# Substitutions in a nanobody designed against a Leptospira DUF86 protein

The target was a DUF86 domain-containing protein from Leptospira.

Target sequence: MFAEFLFYCKELEKFIYQNQIQEFEENSQDAFFAEQFLEMIHKESLKIPASEKAKYPKVPWKKIDSFWQEDLARAYEYIDRRALYSICAHEIPRIIKEWK

Starting nanobody (VHH), numbered sequentially along the chain: QVQLVESGGGMVQPGGSLRLSCAASGFTFSDYFMSWVRRAPGKGPEWVSLIGISGGRTSYADSVKGRFTISRDNAKNTLYLQMNSLKPEDTALYYCARGRIPTPSFESDHWGQGTQVTVSS

A model of the two together, with the target as the first chain:
């Protein structure tokens, strides 16, 4: 049930680590790729029944299912790059650890 | 059963244009990120462009940015690359690739046979 969701989480974590990404610079393609990972994580989360999500209450399912709307996007398609980085580099690794 | 078939390559003069196509079959095309990768004579593969699953998000290598346009038609299971202002450096075998991850790496699990683009100087 969580296999595809975790796959994209782990691939995003690997992407950040292997490329030694410590921030998303202006006009960097790293932010574009990170957004695509988060979009896949969001889409896979929407396929998971609420009863299964309840087994992992420390995972921020509300944020994930809203595509982190409160943390990230403005109405004009601007993405807060610092918030994006924090999600990818800090939140996603913490989410992965809930399955250990 | 997964097949990717590139076409549209050929010989052109510098400054010319070509449009490549990639016909996909044997999988749900709209579920995959799609890429163009090229291999110049005697060189390793070079990622050219990637397009998101819906077709609205695109990314390009710096060497082709502003000259090449990637697109997809999910209803026709076809990937395209419009190449304008071609240079001799663009001479390569161009491959269509699919991937589950949106990265410019070569972690694609399937490739086509390639279509040759030759820009004569």
């Amino acid at each position: 049930m969580f296999a595809e969701f975790l796959f994209y989480c782990k691939e995003l974590e690997k992407f950040i680590y292997q490329n030694q990404i410590q921030e998303f610079e202006e006009n960097s393609q790293d932010a574009f790729f990170a957004e695509q990972f988060l979009e896949m994580i969001h889409k896979e989360s929407l396929k998971i029944p609420a009863s299964e999500k309840a087994k992992y209450p420390k995972v921020p399912w509300k944020k994930i299912d809203s595509f982190w709307q409160e943390d990230l996007a403005r109405a004009y398609e601007y993405i807060d790059r610092r918030a994006l980085y924090s999600i990818c580099a800090h939140e996603i690794p913490r989410i992965i650890k809930e399955w250990k | 059963q997964v097949q990717l078939v590139e076409s549209g390559g050929g010989m052109v003069q510098p400054g010319g244009s070509l449009r490549l196509s990639c016909a996909a079959s044997g999988f749900t095309f709209s579920d995959y990120f799609m890429s163009w990768v090229r291999r110049a004579p005697g060189k390793g593969p070079e990622w050219v462009s990637l397009i998101g699953i819906s077709g609205g998000r695109t990314s390009y290598a710096d060497s082709v940015k502003g000259r090449f346009t990637i697109s997809r038609d999910n209803a026709k299971n076809t990937l395209y690359l419009q190449m304008n202002s071609l240079k001799p450096e663009d001479t390569a075998l161009y491959y269509c690739a699919r991937g589950r991850i949106p990265t410019p790496s070569f972690e694609s699990d399937h490739w086509g046979q390639g279509t040759q683009v030759t820009v004569s100087s």

All structures and outcomes here were predicted by computer, and binding was never measured.

## Design 1: Arg57 to Asn

In the starting nanobody, Arg57 of CDR2 lay against target Phe32 and Gln36 and formed a salt bridge with target Glu35. Changing it to Asn was predicted to be harmless but no help, so the start remained the incumbent, the best design so far.

Asn kept the contacts with Phe32 and Gln36 and gave up the salt bridge. The charge pair therefore seemed dispensable, at least with another polar residue in this position.

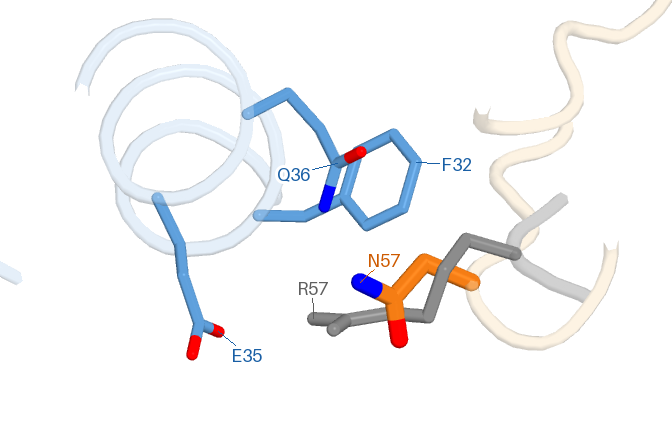
Binder Arg57 to Asn beside target Phe32, Glu35 and Gln36, with the old side chain in gray, the new one in orange and target residues in blue. Each close-up shows one of several predicted models, with close polar atoms joined by dashes; a bond that most other predictions lack is treated as absent in the text.

## Design 2: Ile101 to Phe

The binder's Ile101, in CDR3, touched target Glu11 and Phe37. With Phe in its place, the design ranked worse than the incumbent.

The prediction gave no reliable placement for this nanobody, so its contacts could not be read. Both residues are hydrophobic, which suggested a problem of shape: a broad, rigid ring may not fit where a compact, branched chain did.

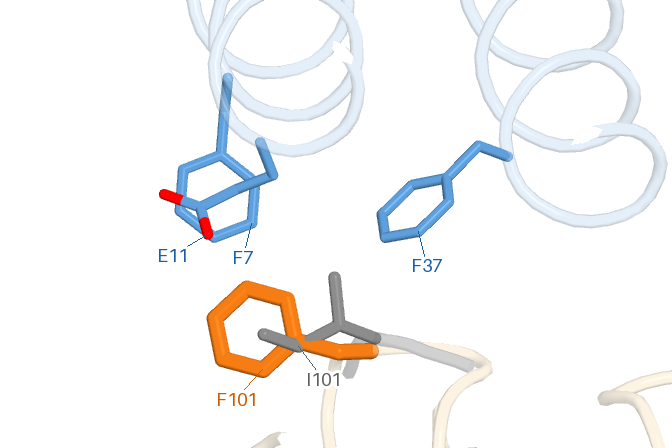
Binder Ile101 to Phe, with target Phe7, Glu11 and Phe37.

## Design 3: Arg57 to Tyr

Tyr replaced the binder's Arg57, the CDR2 neighbor of target Phe32, Glu35 and Gln36. The calculation disfavored the substitution.

No dependable arrangement of the complex emerged. Lost charge alone was an unlikely cause, since neutral Asn had been tolerated. The bulk and stiffness of the aromatic ring offered a more plausible explanation.

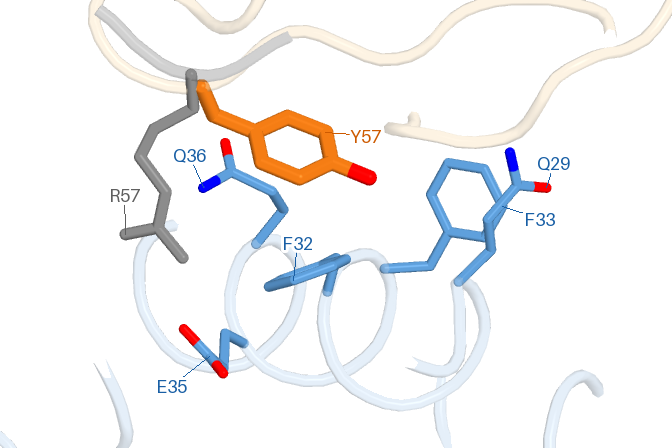
Binder Arg57 to Tyr, among target Gln29, Phe32, Phe33, Glu35 and Gln36.

## Design 4: Thr58 to Ala

Thr58, in the binder's CDR2, only grazed target Phe32. The design with Ala there came out far ahead in the prediction and became the incumbent, so Ala58 was carried forward.

Ala made the same marginal contact, leaving the gain unexplained by the interface. Removing a branched, hydroxyl-bearing side chain might have let the surrounding part of CDR2 settle differently, but that was conjecture.

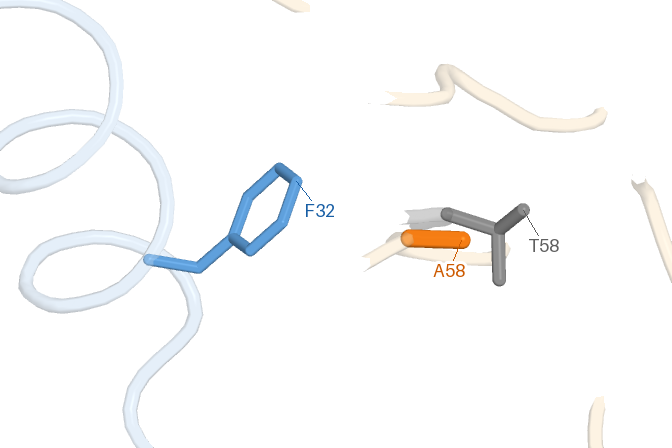
Binder Thr58 to Ala, near target Phe32.

## Design 5: Arg57 to Lys

In the new incumbent, binder Arg57 rested on target Phe32 and paired with target Glu35. Substituting Lys left the ranking essentially unchanged, and Arg was retained.

Lys reproduced both the packing and the salt bridge. Like Arg, it carries a positive charge at the end of a flexible hydrocarbon stem, which probably made the two interchangeable here.

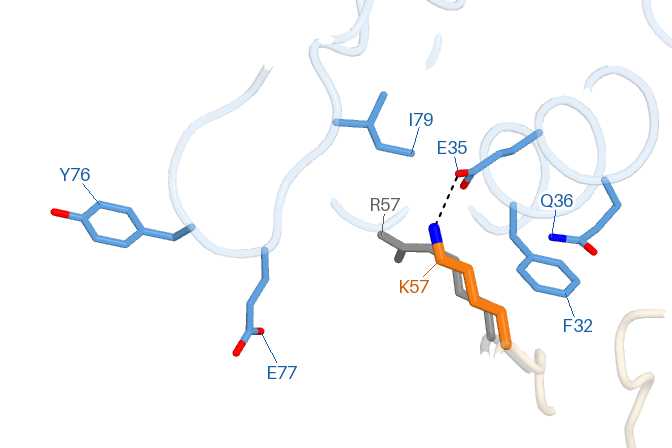
Binder Arg57 to Lys, with nearby target residues including Phe32, Glu35, Gln36 and Tyr76.

## Design 6: Arg57 to Val

The same binder arginine, with its contacts to target Phe32 and Glu35, was changed to Val. This was predicted to be harmful, and the incumbent stood.

Val still touched Phe32 but offered nothing polar to Glu35. With Asn and Lys tolerated and Tyr and Val disfavored, the position appeared to prefer a polar, nonaromatic side chain, whether charged or not.

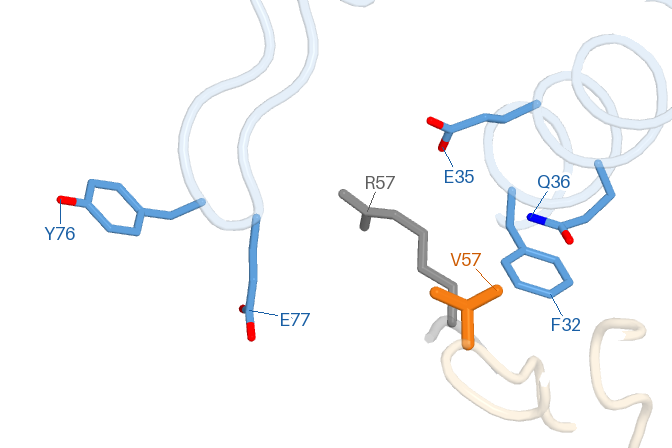
Binder Arg57 to Val, shown with target Phe32, Glu35, Gln36, Tyr76 and Glu77.

## Design 7: Ile53 to His and Pro102 to Val

This design combined two binder substitutions. His replaced Ile53 of CDR2, which lay against target Met40 and Lys43, and Val replaced Pro102 of CDR3, which sat against target Gln36 and Phe37. The pair ranked far worse, and neither was kept.

The nanobody could not be placed with any certainty. His brought polarity to a nonpolar contact, while Val removed the ring that restrains proline's backbone. Either could have been responsible, and their effects could not be separated.

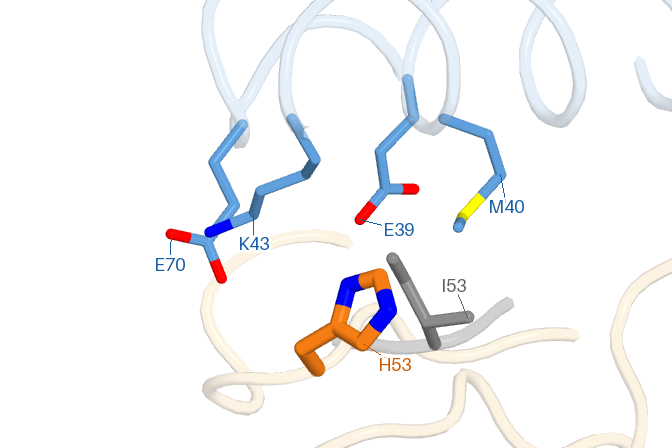
Binder Ile53 to His, with target Glu39, Met40, Lys43 and Glu70.

## Design 8: Ile53 to Glu

Binder Ile53 was next changed alone, putting Glu at the position that had contacted target Met40 and Lys43. The design came out far behind the incumbent in the prediction.

A salt bridge to Lys43 might have seemed possible, but there was no trustworthy complex to inspect. Methionine and the stem of lysine both offer nonpolar surface, and burying a carboxylate against it is costly. The nearby target Glu39 may also have repelled the new charge.

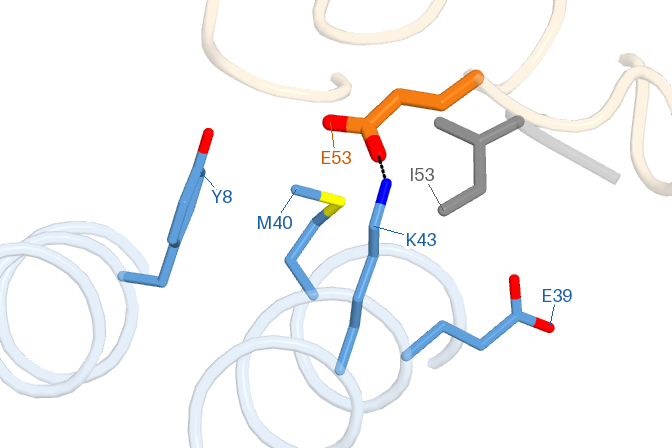
Binder Ile53 to Glu, alongside target Tyr8, Glu39, Met40 and Lys43.

## Design 9: Arg100 to Val

Arg100, in the binder's CDR3, formed a salt bridge with target Glu4, leaned on target Phe7 and made a backbone hydrogen bond to target Tyr8. Its replacement by Val was strongly disfavored by the calculation and was dropped.

Val preserved the Phe7 contact and the backbone hydrogen bond, but the link to Glu4 disappeared. Arginine's reach and positive charge probably both mattered at this site.

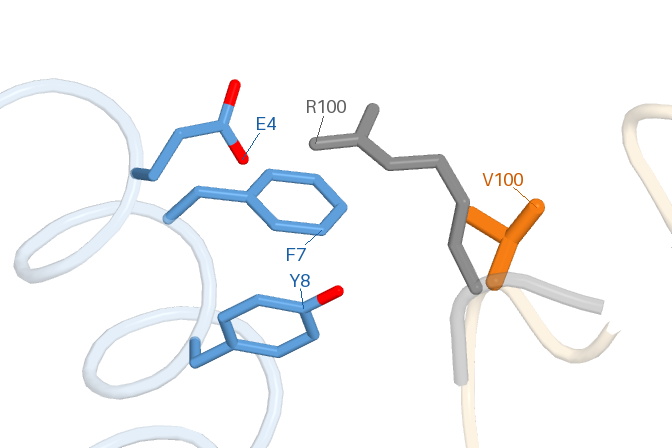
Binder Arg100 to Val, facing target Glu4, Phe7 and Tyr8.

## Design 10: Phe33 to Thr

The binder's own Phe33, in CDR1, pressed against target Gln36 and Met40. Changing it to Thr was predicted to be harmful, so Phe stayed.

Thr made no consistent contact with the target. Elsewhere, binder Ser54 gained a hydrogen bond to target Glu39, and binder Arg57 gained packing against target Glu35. These additions apparently could not make up for the surface the aromatic ring had covered.

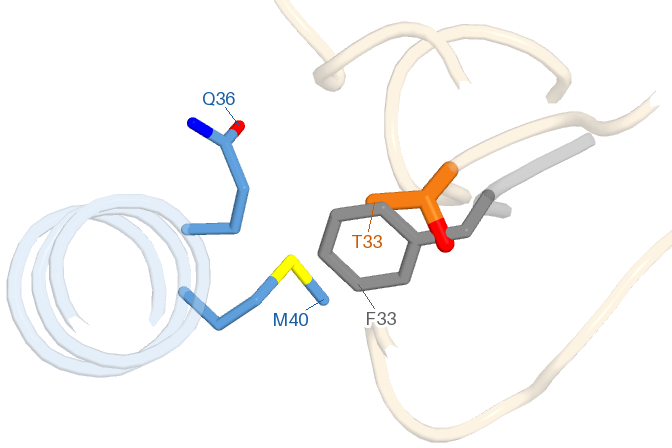
Binder Phe33 to Thr, next to target Gln36 and Met40.

## Design 11: Pro102 to Leu

Leu was substituted for binder Pro102, the CDR3 residue nestled against target Gln36 and Phe37. The result ranked far worse than the incumbent.

The modelled complex was too uncertain to show new contacts. Leu is larger than Pro and leaves the backbone freer, so it may have crowded the target helix or loosened the loop. The earlier design containing Val102 was consistent with this, although it had also changed position 53.

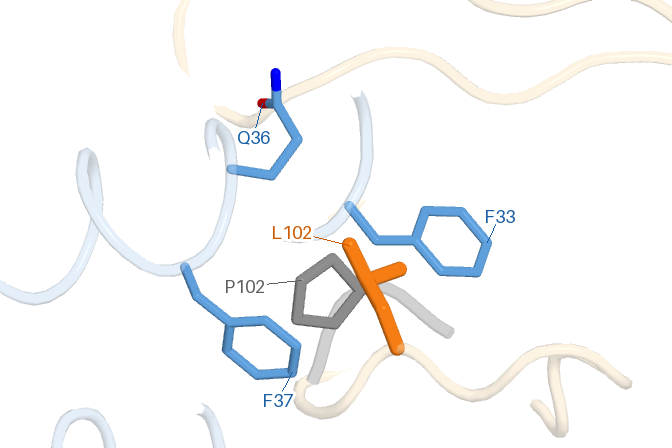
Binder Pro102 to Leu, with target Phe33, Gln36 and Phe37.

## Design 12: Ile53 to Val and Ser59 to Glu

Two residues of the binder's CDR2 changed together. Ile53, which touched target Met40 and Lys43, became Val. Ser59, which hydrogen-bonded to target Gln29 and contacted target Phe32 and Phe33, became Glu. The calculation favored the combination, and both substitutions passed into the new incumbent.

Val53 held on to Met40 but no longer reached Lys43. Glu59 lay along Gln29 and Phe32, without serine's hydrogen bond or its contact with target Phe33. These contacts did not account for the improvement, and neither substitution could be credited alone. Val did preserve the nonpolar character of position 53, which His and Glu had not.

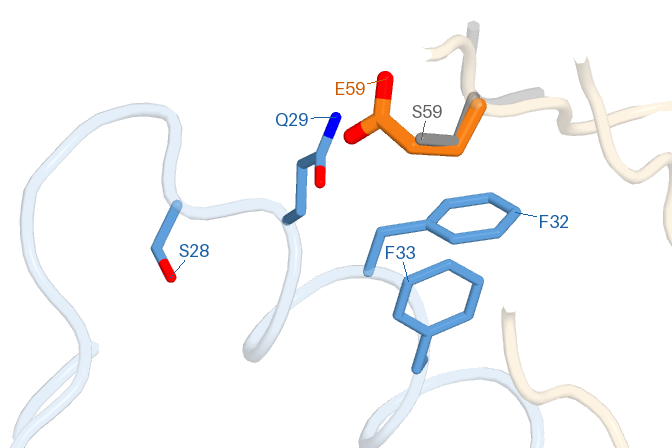
Binder Ser59 to Glu, beside target Ser28, Gln29, Phe32 and Phe33.

## Design 13: Pro104 to Lys

Pro104, in the binder's CDR3, rested on target Phe33. Replacing it with Lys was predicted to be helpful, and this design took over as the incumbent.

Lys kept the contact with that ring and added a hydrogen bond to target Gln29, while binder Thr103 lost its contacts with target Phe15 and Phe37. The trade may have paid because lysine's stem could supply nonpolar packing while its tip reached a polar partner.

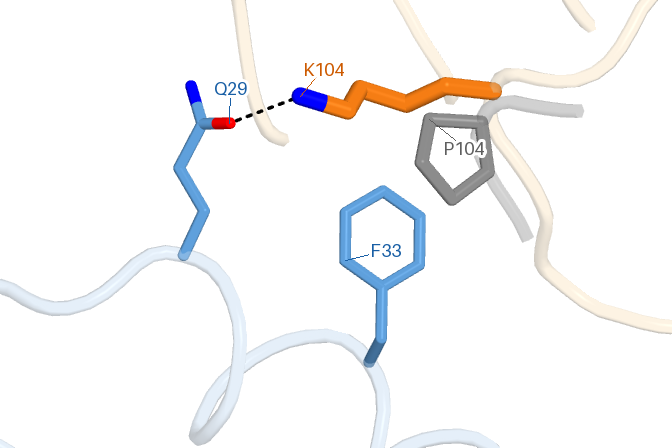
Binder Pro104 to Lys, with target Gln29 and Phe33.

## Design 14: Arg100 to Met

Met took the place of binder Arg100, which had engaged target Glu4, Phe7 and Tyr8. The design came out behind in the prediction and was set aside.

Only the backbone hydrogen bond to Tyr8 survived. Met is long and flexible but uncharged, so length alone seemed insufficient. Both Met and Val had lost the Glu4 salt bridge, which pointed to a role for the charge.

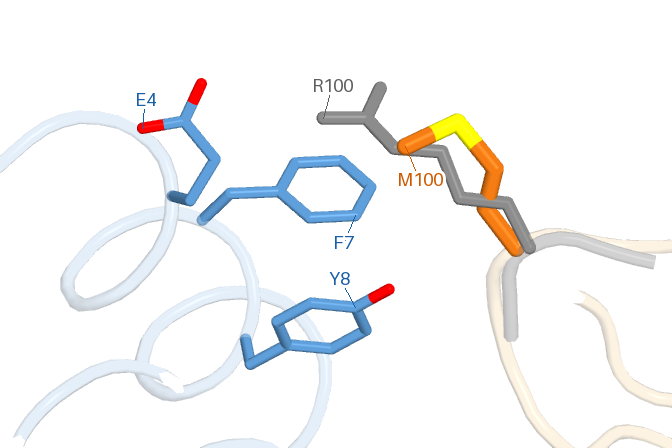
Binder Arg100 to Met, near target Glu4, Phe7 and Tyr8.

## Design 15: Leu50 to Gln and Arg100 to Lys

Binder Leu50, a CDR2 residue in contact with target Phe32, became Gln. At the same time binder Arg100, the partner of target Glu4, Phe7 and Tyr8, became Lys. Together they were strongly disfavored by the calculation, and the incumbent was unchanged.

Lys100 retained the salt bridge, the Phe7 contact and the backbone hydrogen bond, and it also lay against Tyr8. Gln50 merely brushed target Phe32 and Phe33. Lost hydrophobic packing at position 50 was thus a plausible cause, but neither substitution was tested alone, and a cost from Lys could not be excluded.

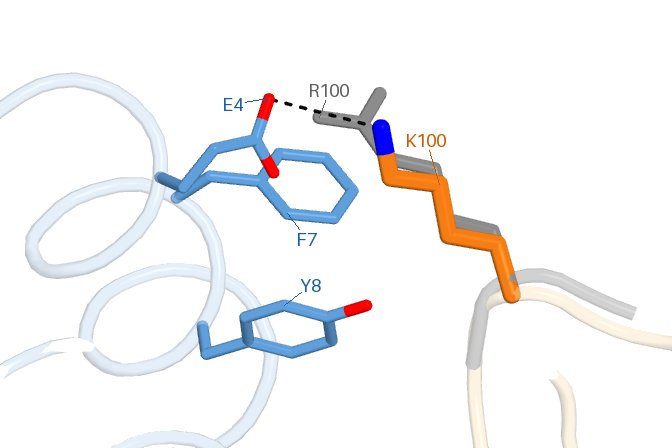
Binder Arg100 to Lys, shown with target Glu4, Phe7 and Tyr8.

## Design 16: Lys104 to Arg

Binder Lys104, which hydrogen-bonded to target Gln29 and touched target Phe33, was changed to Arg. The design ranked about level with the incumbent, so Lys was kept.

Arg maintained both interactions and added a salt bridge with target Asp30. The added pair brought no evident benefit, perhaps because charged groups give up favorable interactions with water when they meet.

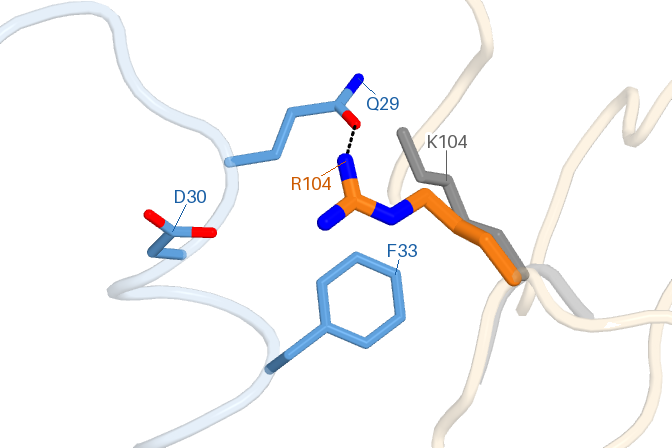
Binder Lys104 to Arg, beside target Gln29, Asp30 and Phe33.

## The final design and what the target wants

The best design overall was Design 13, which carried Ile53 to Val, Thr58 to Ala, Ser59 to Glu and Pro104 to Lys. It ranked far better than the start, and its interface was predicted with confidence.

Final sequence: QVQLVESGGGMVQPGGSLRLSCAASGFTFSDYFMSWVRRAPGKGPEWVSLIGVSGGRAEYADSVKGRFTISRDNAKNTLYLQMNSLKPEDTALYYCARGRIPTKSFESDHWGQGTQVTVSS

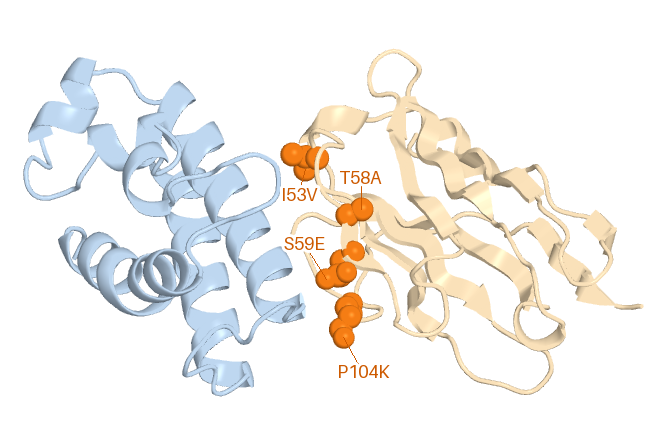
The whole final complex, with the target in pale blue, the binder in pale orange and the side chains that differ from the start as orange spheres.

The predictions favored a binder that covered the nonpolar side chains of the target's helices with closely fitted hydrophobic residues. Binder Phe33 and Val53 met target Met40, binder Leu50 met target Phe32, and binder Ile101 and Pro102 met target Phe37. In the nanobody framework, Trp47 lay against target Phe33 and Tyr60 made a backbone hydrogen bond to target Gln29, though neither was varied.

Around this core, the calculation favored Arg at binder position 100, paired with target Glu4, and Lys or Arg at 104, reaching target Gln29. Binder position 57 accepted Arg, Lys or Asn. Ala was strongly preferred to Thr at 58 for reasons the contacts did not reveal, and Glu59 was favored in combination with Val53.

The predictions argued against shrinking binder Phe33 to Thr, placing an acid at 53, putting Tyr or Val at 57, removing the charge at 100, or enlarging the residues at 101 and 102. More tentatively, they disfavored a polar residue at 50. Overall, they favored side chains whose size and chemistry suited each site, and an added hydrogen bond or salt bridge did not by itself ensure a better rank.